Interviewer: The target is the single-stranded DNA binding protein Ssb-like OB fold domain-containing protein from Batrachochytrium dendrobatidis.

Target sequence: MKASTLIADIVPGDVQLSIQVDILETLVILSGQVSLQNGARNISVAEIVIGDQSGVAILELIDDQIAQLKQGMHVTLYNVTCKISRGFARLRSEPFKFQNESDGHYNQDINYSHNISNIEYEPILAALMEN

Starting antibody Fv, numbered sequentially along each chain: VH: QVQLQESGPGLVAPSQSLSITCTVSGFSLKIQAMNWVRQPPGKGLEWLGMIRSSGSTYYNSALKSRLSISKDNSKSQVFLKMNSLHTDDTARYYCARSHIGALDYWGQGTTVTVSS VL: DIVLTQSPASLSASVGETVTITCRASGNIGKVLAWYQQKQGKSPQLLVYYASALADGVPSRFSGSGSGTQYSLKINSLQPDDFGSYYCQHGSSGFTFGGGTKLEIK

Predicted structure:
């Protein structure tokens, strides 16, 4: 049984990961509307920096998820999926689930210099066609 | 635990510059964005600007030409500079920490009076 | 730029009453709205963030609600310590405050 995955070991396409991380700075909260049959519905998406001793990444939270993870929390996130969005990695918990760790203070050894969400990914389409 | 403390000049003459220092403890400026807010006597709160963990700055558009925010992560200090002071700049100046689109910890503030 | 309009500008109430303060945004702000209490001579203190989440240590008699452009702060069973000024605020990479509501003892 895999207890936790380090951020540096996450690659695009990974699913069902469990990661133990610190919740860091909120970068942006974007607001928009989705049209529904009975009117407009508001939706919000936040990009949050999360980190462990191996690196940092961007976690996306939607609507009611946003207030559940406070900056400064130390948590285990479950059901973590790594997807490519516009060439860059983004993490989501789908379905959203976390556990607040009872010893929750910041991990003093966060590796801020290794950001997996700043790596630009390209499709490996050309390599597949050469076989 | 989390503490924020402003230190400023008190009395400043018009047309001069204002410099205020916010010293923080209990968290790292490497991971938190910091804000400056002021309050003129008997009036409401006015956001002045923000410095993110990265060092990127954002300013109130009405005041942008006169404001500069910087920091020193190793000293745990955030700095506000405001040029070309007017008597209307008399206010209590606060530093405050960002938290999910809000300001969760505030300093006690420092009063700056702009007068001849 | 988003403009926040608070109402009322001032309010008189007695201990034990329930009051509601409103904040209207000039455009959709997606629940990115906070409420602050400021007692005379003191720094503001965060009460509510993300429209309805209570800050640590805030009594449950305070509650926030709203979506889109309309938001409210409700204070149940007013206590003597609740009198002061209240501000709403919006933003994530830049902030703006409402004009404030002064809550006075009747």
């Amino acid at each position: 049984m895999k207890a936790s995955t380090l951020i540096a070991d996450i690659v695009p396409g990974d699913v069902q990961l469990s990661i133990q991380v610190d919740i860091l700075e909120t970068l942006v909260i974007l607001s928009g509307q989705v049209s529904l049959q009975n009117g407009a519905r508001n939706i919000s998406v936040a990009e949050i920096v999360i980190g462990d001793q191996s690196g940092v990444a961007i976690l996306e939270l939607i609507d009611d998820q946003i207030a559940q993870l406070k900056q400064g929390m130390h948590v285990t996130l479950y059901n973590v999926t790594c997807k490519i969005s516009r060439g860059f990695a983004r993490l989501r918990s789908e379905p959203f689930k976390f556990q607040n760790e009872s010893d929750g203070h910041y991990n003093q050894d966060i590796n801020y210099s290794h950001n997996i969400s700043n790596i630009e990914y390209e499709p490996i389409l050309a390599a597949l066609m050469e076989n | 635990q989390v503490q924020l403390q402003e230190s400023g000049p008190g009395l400043v003459a018009p047309s001069q510059s204002l410099s205020i220092t916010c010293t923080v403890s209990g968290f790292s400026l490497k991971i938190q964005a910091m804000n400056w807010v002021r309050q003129p006597p008997g009036k409401g709160l006015e956001w002045l600007g923000m410095i993110r963990s990265s060092g990127s700055t954002y300013y109130n558009s009405a005041l942008k030409s006169r404001l500069s925010i910087s920091k020193d992560n190793s000293k745990s200090q955030v700095f506000l500079k405001m040029n070309s002071l007017h008597t209307d700049d008399t206010a209590r100046y606060y530093c405050a920490r960002s938290h999910i689109g809000a300001l969760d910890y505030w300093g006690q503030g420092t009063t700056v009076t702009v007068s001849s | 730029d988003i403009v926040l309009t608070q109402s009322p500008a001032s309010l008189s109430a007695s201990v034990g009453e329930t009051v509601t303060i409103t904040c209207r945004a000039s455009g959709n702000i997606g629940k990115v709205l906070a409420w602050y209490q400021q007692k005379q001579g003191k720094s503001p203190q965060l009460l509510v963030y993300y429209a309805s989440a209570l800050a640590d240590g805030v009594p449950s008699r305070f509650s926030g609600s709203g979506s889109g452009t309309q938001y409210s702060l409700k204070i149940n069973s007013l206590q003597p310590d609740d009198f002061g000024s209240y501000y709403c605020q919006h933003g994530s990479s830049g902030f703006t405050f409402g004009g404030g509501t002064k809550l006075e003892i009747k």

Designer: Every structure and outcome here is a computed prediction, with nothing measured in a lab.

Interviewer: What does heavy K30R do in CDR-H1?

Designer: It scores above the starting design and becomes the incumbent. Lysine has no steady contact, whereas arginine packs against target Y112, perhaps because its flat guanidinium suits an aromatic ring. Elsewhere, heavy I100 gains contact with target T26, while heavy R52 loses its hydrogen bonds to the target backbone.

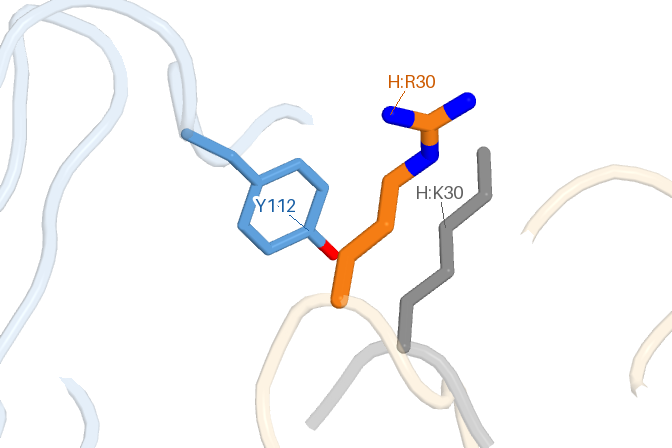
Heavy K30R beside target Y112, with the old side chain gray, the new one orange and the target blue. Throughout, dashed lines are the polar contacts of just the one model drawn; some don't hold up in repeat predictions, and the text doesn't count them.

Interviewer: And heavy I31R with heavy R52M?

Designer: Predicted affinity decreases sharply, and no reliable binding arrangement emerges. In the incumbent, I31 rests against target L24, Y106 and Y112, while R52 in CDR-H2 packs on target L27 and forms a salt bridge with E25. The pair puts charge on a hydrophobic patch and removes the partner of an acid. Either could be responsible.

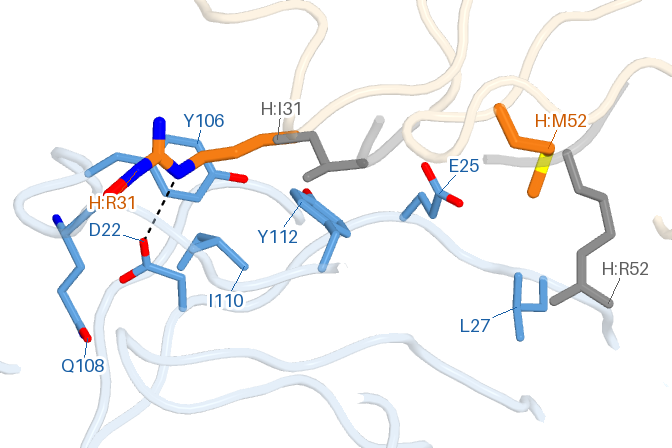
Heavy I31R and R52M, with target residues including E25, L27, Y106 and Y112.

Interviewer: What about heavy R52H alone?

Designer: This mutant scores far below the incumbent and cannot be placed with confidence. Histidine is shorter and mostly neutral, so it probably cannot replace arginine's salt bridge to target E25.

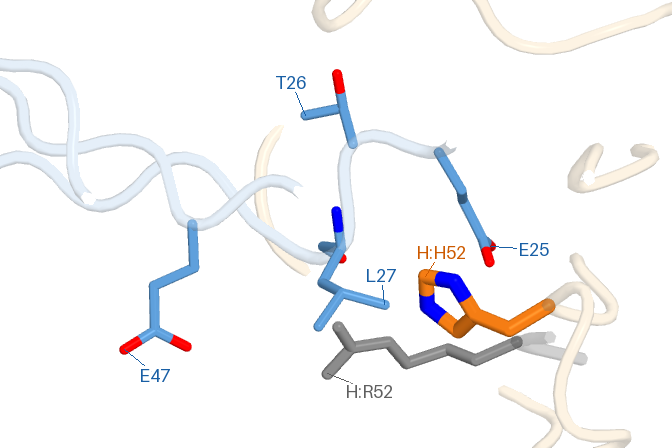
Heavy R52H with target E25, T26, L27 and E47.

Interviewer: How does heavy R30S fare?

Designer: Predicted affinity decreases, so arginine stays. Serine only grazes target Y112, which suggests that this position needs enough reach to lie against the ring.

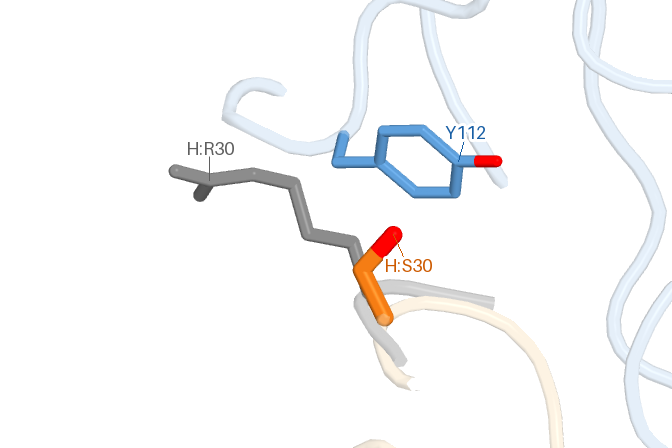
Heavy R30S beside target Y112.

Interviewer: Suppose heavy I31F, heavy D104Y and light V32M come together?

Designer: The mutant falls far below the incumbent, with its placement uncertain. Heavy I31 sits on the target's leucine and tyrosine patch, heavy D104 hardly meets target Q71, and light V32 in CDR-L1 packs against target V28 and S31. All three side chains grow, so crowding is plausible, but none can be singled out.

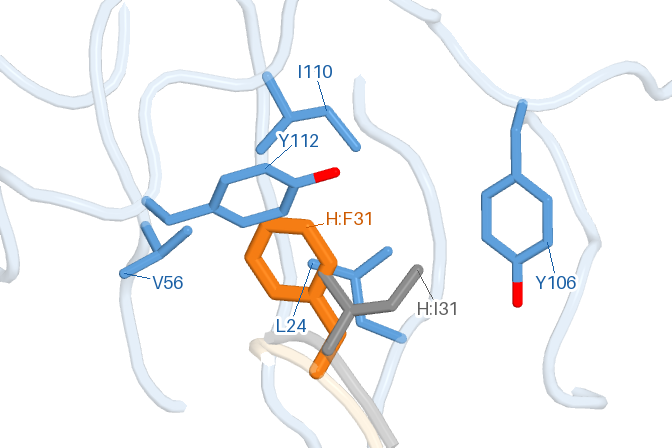
Heavy I31F laid onto the earlier design's pose, with target L24, V56, Y106, I110 and Y112.

Interviewer: What happens with heavy A33L and heavy I100V?

Designer: There is a large decrease in predicted affinity, and no dependable model of the complex. A33 lies against target E25. I100, in CDR-H3, packs on target T26 and I66, and its backbone hydrogen-bonds to T26. Leucine might crowd the glutamate, or valine might give up useful packing.

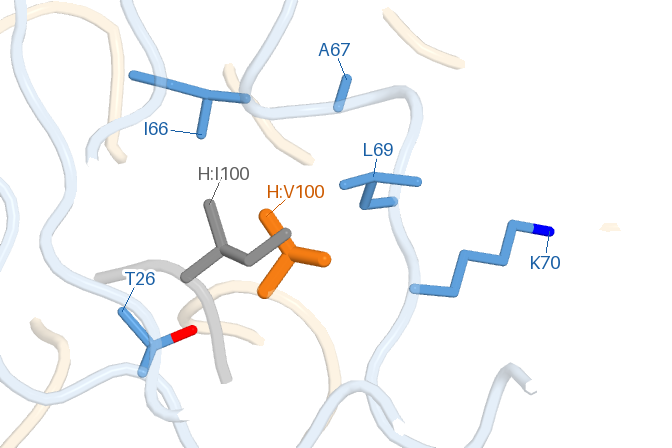
Heavy I100V with target T26, I66, A67, L69 and K70.

Interviewer: And heavy S53F, in CDR-H2?

Designer: It scores far below the incumbent, again without a trustworthy pose. Serine hydrogen-bonds to target E25 through both backbone and side chain. Phenylalanine removes the hydroxyl and brings a bulky ring next to a charge, a likely mismatch.

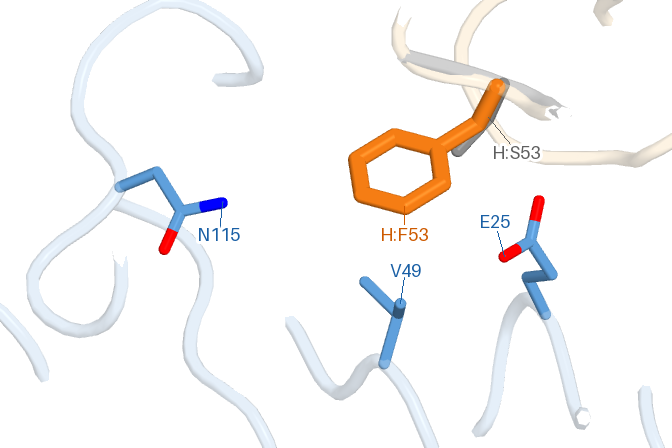
Heavy S53F laid onto the earlier design's pose, with target E25, V49 and N115.

Interviewer: What does heavy A33P do?

Designer: Predicted affinity decreases steeply, and the docking becomes uncertain. Alanine fits against target E25, whereas proline restricts the backbone and lacks an amide hydrogen, so it may distort the end of CDR-H1.

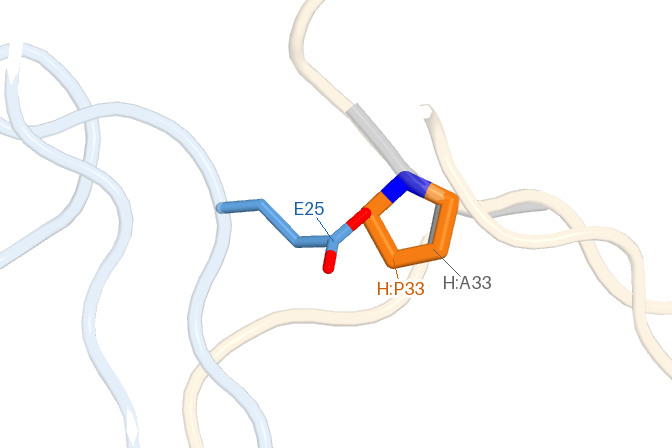
Heavy A33P laid onto the earlier design's pose, beside target E25.

Interviewer: How about heavy S53N?

Designer: That scores below the incumbent. Asparagine still hydrogen-bonds to target E25 and also packs against it, but the bond from the binder's backbone is gone. Being polar seems insufficient here.

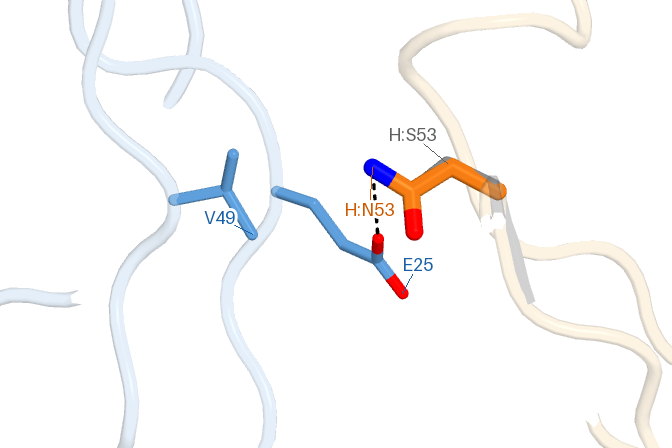
Heavy S53N with target E25 and V49.

Interviewer: What of heavy I100F with light G30D?

Designer: The pair lands far below the incumbent and yields no convincing complex. Heavy I100 nestles against target T26 and I66, and the backbone of light G30 hydrogen-bonds to target S44. A ring could crowd the first site, or aspartate could strain the loop at the second.

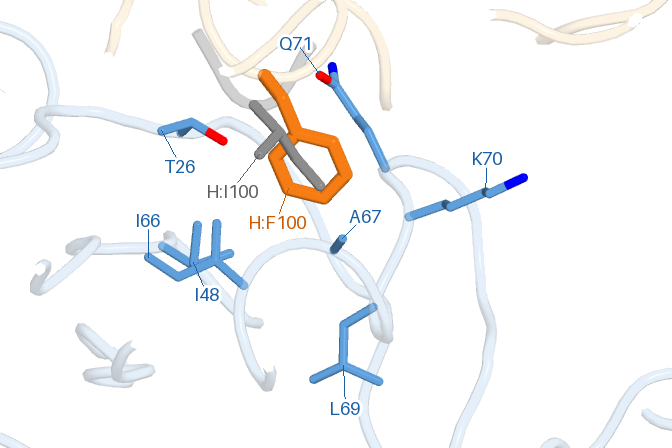
Heavy I100F with target residues including T26, I66, K70 and Q71.

Interviewer: And heavy I100F by itself?

Designer: Predicted affinity again decreases greatly, with no reliable pose. This substitution is enough for the loss, so the effect of light G30D remains unknown. The space by target T26 and I66 apparently suits isoleucine better than a rigid ring.

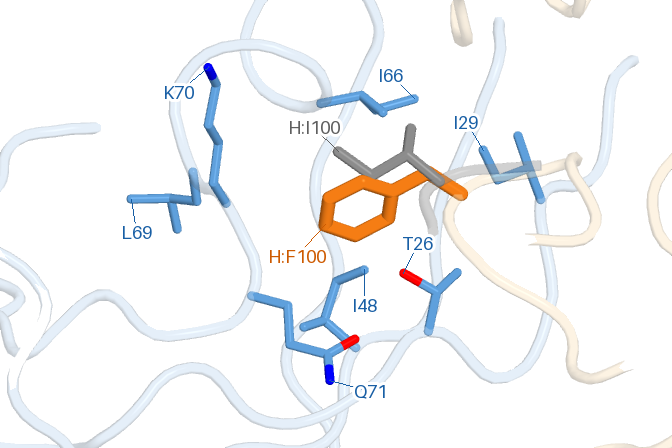
Heavy I100F with target residues including T26, I29, I48 and I66.

Interviewer: What about heavy H99F, heavy G101L and light S92N?

Designer: Predicted affinity increases, making this the new incumbent. Heavy F99 packs on target K70 and Q71, as histidine did. Glycine at heavy 101 only brushed target V28, but leucine covers T26, V28 and I29, a plausible hydrophobic gain. In CDR-L3, light N92 keeps serine's contact with target V28 and adds a hydrogen bond to the backbone of I29.

The pose also shifts: heavy I100 leaves target T26, and heavy R52 regains a bond to the L27 backbone. The credit belongs to the three substitutions together.

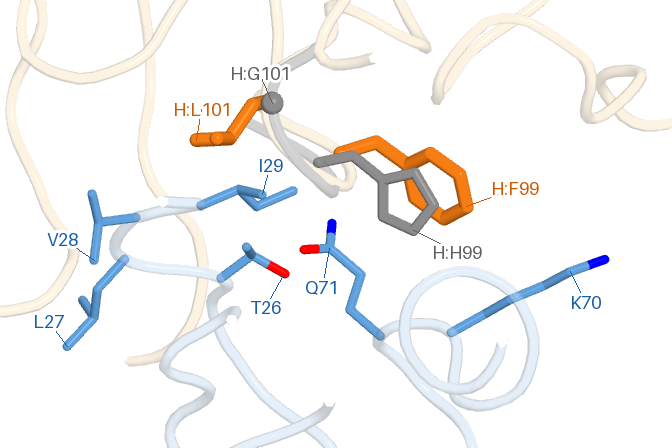
Heavy H99F and G101L with target T26, L27, V28, I29, K70 and Q71.

Interviewer: How does heavy I31S fare on that background?

Designer: It scores above the incumbent and replaces it. Serine gives up isoleucine's packing on target Y106 but keeps L24 and Y112, and a hydrogen bond between its backbone and that of target E25 appears. Heavy I100 also engages target Q71. The smaller side chain may let the loop settle closer.

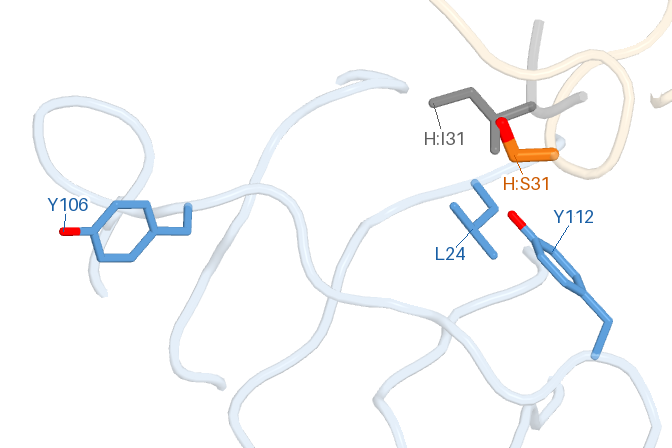
Heavy I31S with target L24, Y106 and Y112.

Interviewer: And heavy S28V with heavy Q32H?

Designer: Predicted affinity increases, and both are carried forward. Position 28 stays peripheral, trading a faint touch on target Y112 for faint ones on N107 and Q108. H32 keeps glutamine's hydrogen bond to target Q71 and adds packing there, which may help, though neither substitution is isolated. Meanwhile, heavy S31 leaves target Y112 and switches its backbone bond from E25 to Q71, and heavy S98 loses its own bond to Q71.

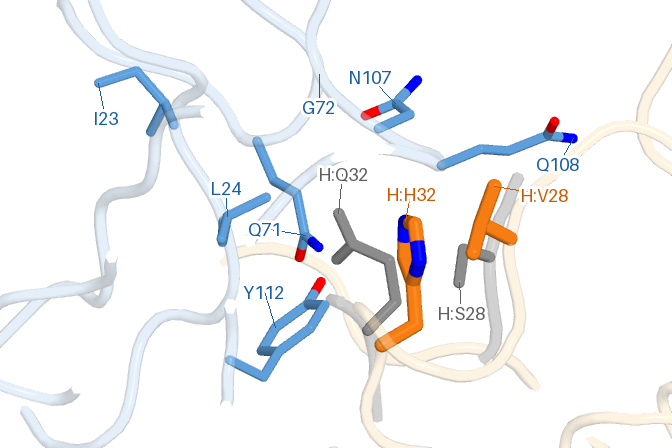
Heavy Q32H and S28V with target residues including Q71, N107, Q108 and Y112.

Interviewer: What does heavy S53T do?

Designer: The mutant scores below the incumbent, so serine stays. Threonine retains both hydrogen bonds to target E25 and adds packing, while heavy S31 gains a bond to target Y112. These contacts don't explain the loss, though every larger residue tried at 53 fares worse than serine.

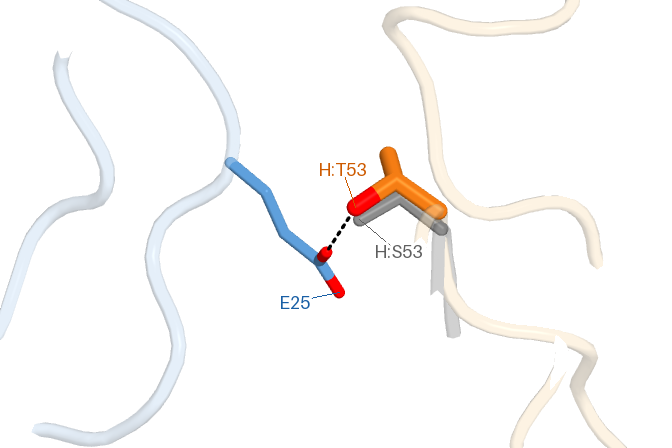
Heavy S53T beside target E25.

Interviewer: Which design is best overall?

Designer: The one carrying heavy S28V, K30R, I31S, Q32H, H99F and G101L, plus light S92N. It scores far above the start, with a confidently predicted interface.

Its sequence is: VH: QVQLQESGPGLVAPSQSLSITCTVSGFVLRSHAMNWVRQPPGKGLEWLGMIRSSGSTYYNSALKSRLSISKDNSKSQVFLKMNSLHTDDTARYYCARSFILALDYWGQGTTVTVSS VL: DIVLTQSPASLSASVGETVTITCRASGNIGKVLAWYQQKQGKSPQLLVYYASALADGVPSRFSGSGSGTQYSLKINSLQPDDFGSYYCQHGNSGFTFGGGTKLEIK

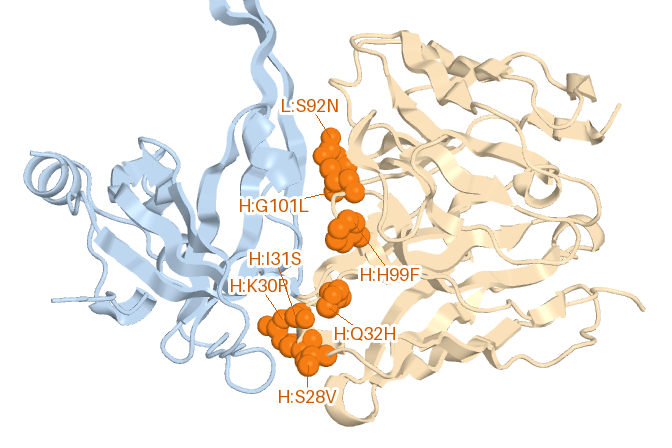
The final complex, with the target pale blue, the binder pale orange and side chains that differ from the start as orange spheres.

Interviewer: So what does this target want from a binder?

Designer: Around target E25, the predictions favor a salt bridge from heavy R52, hydrogen bonds from the small heavy S53, and alanine at heavy 33. They prefer a long arginine at heavy 30 against target Y112, and serine over isoleucine at heavy 31.

With less certainty about individual contributions, they favor heavy L101 and light N92 along the target's V28 and I29 strand, supported by light V32 and Y50. Target Q71 pairs with heavy H32, while target K70 takes packing from heavy F99 and I100 and a salt bridge from light D56.

The predictions argue against giving up arginine at heavy 30 or 52, enlarging heavy 53, or placing proline at heavy 33 or phenylalanine at heavy 100.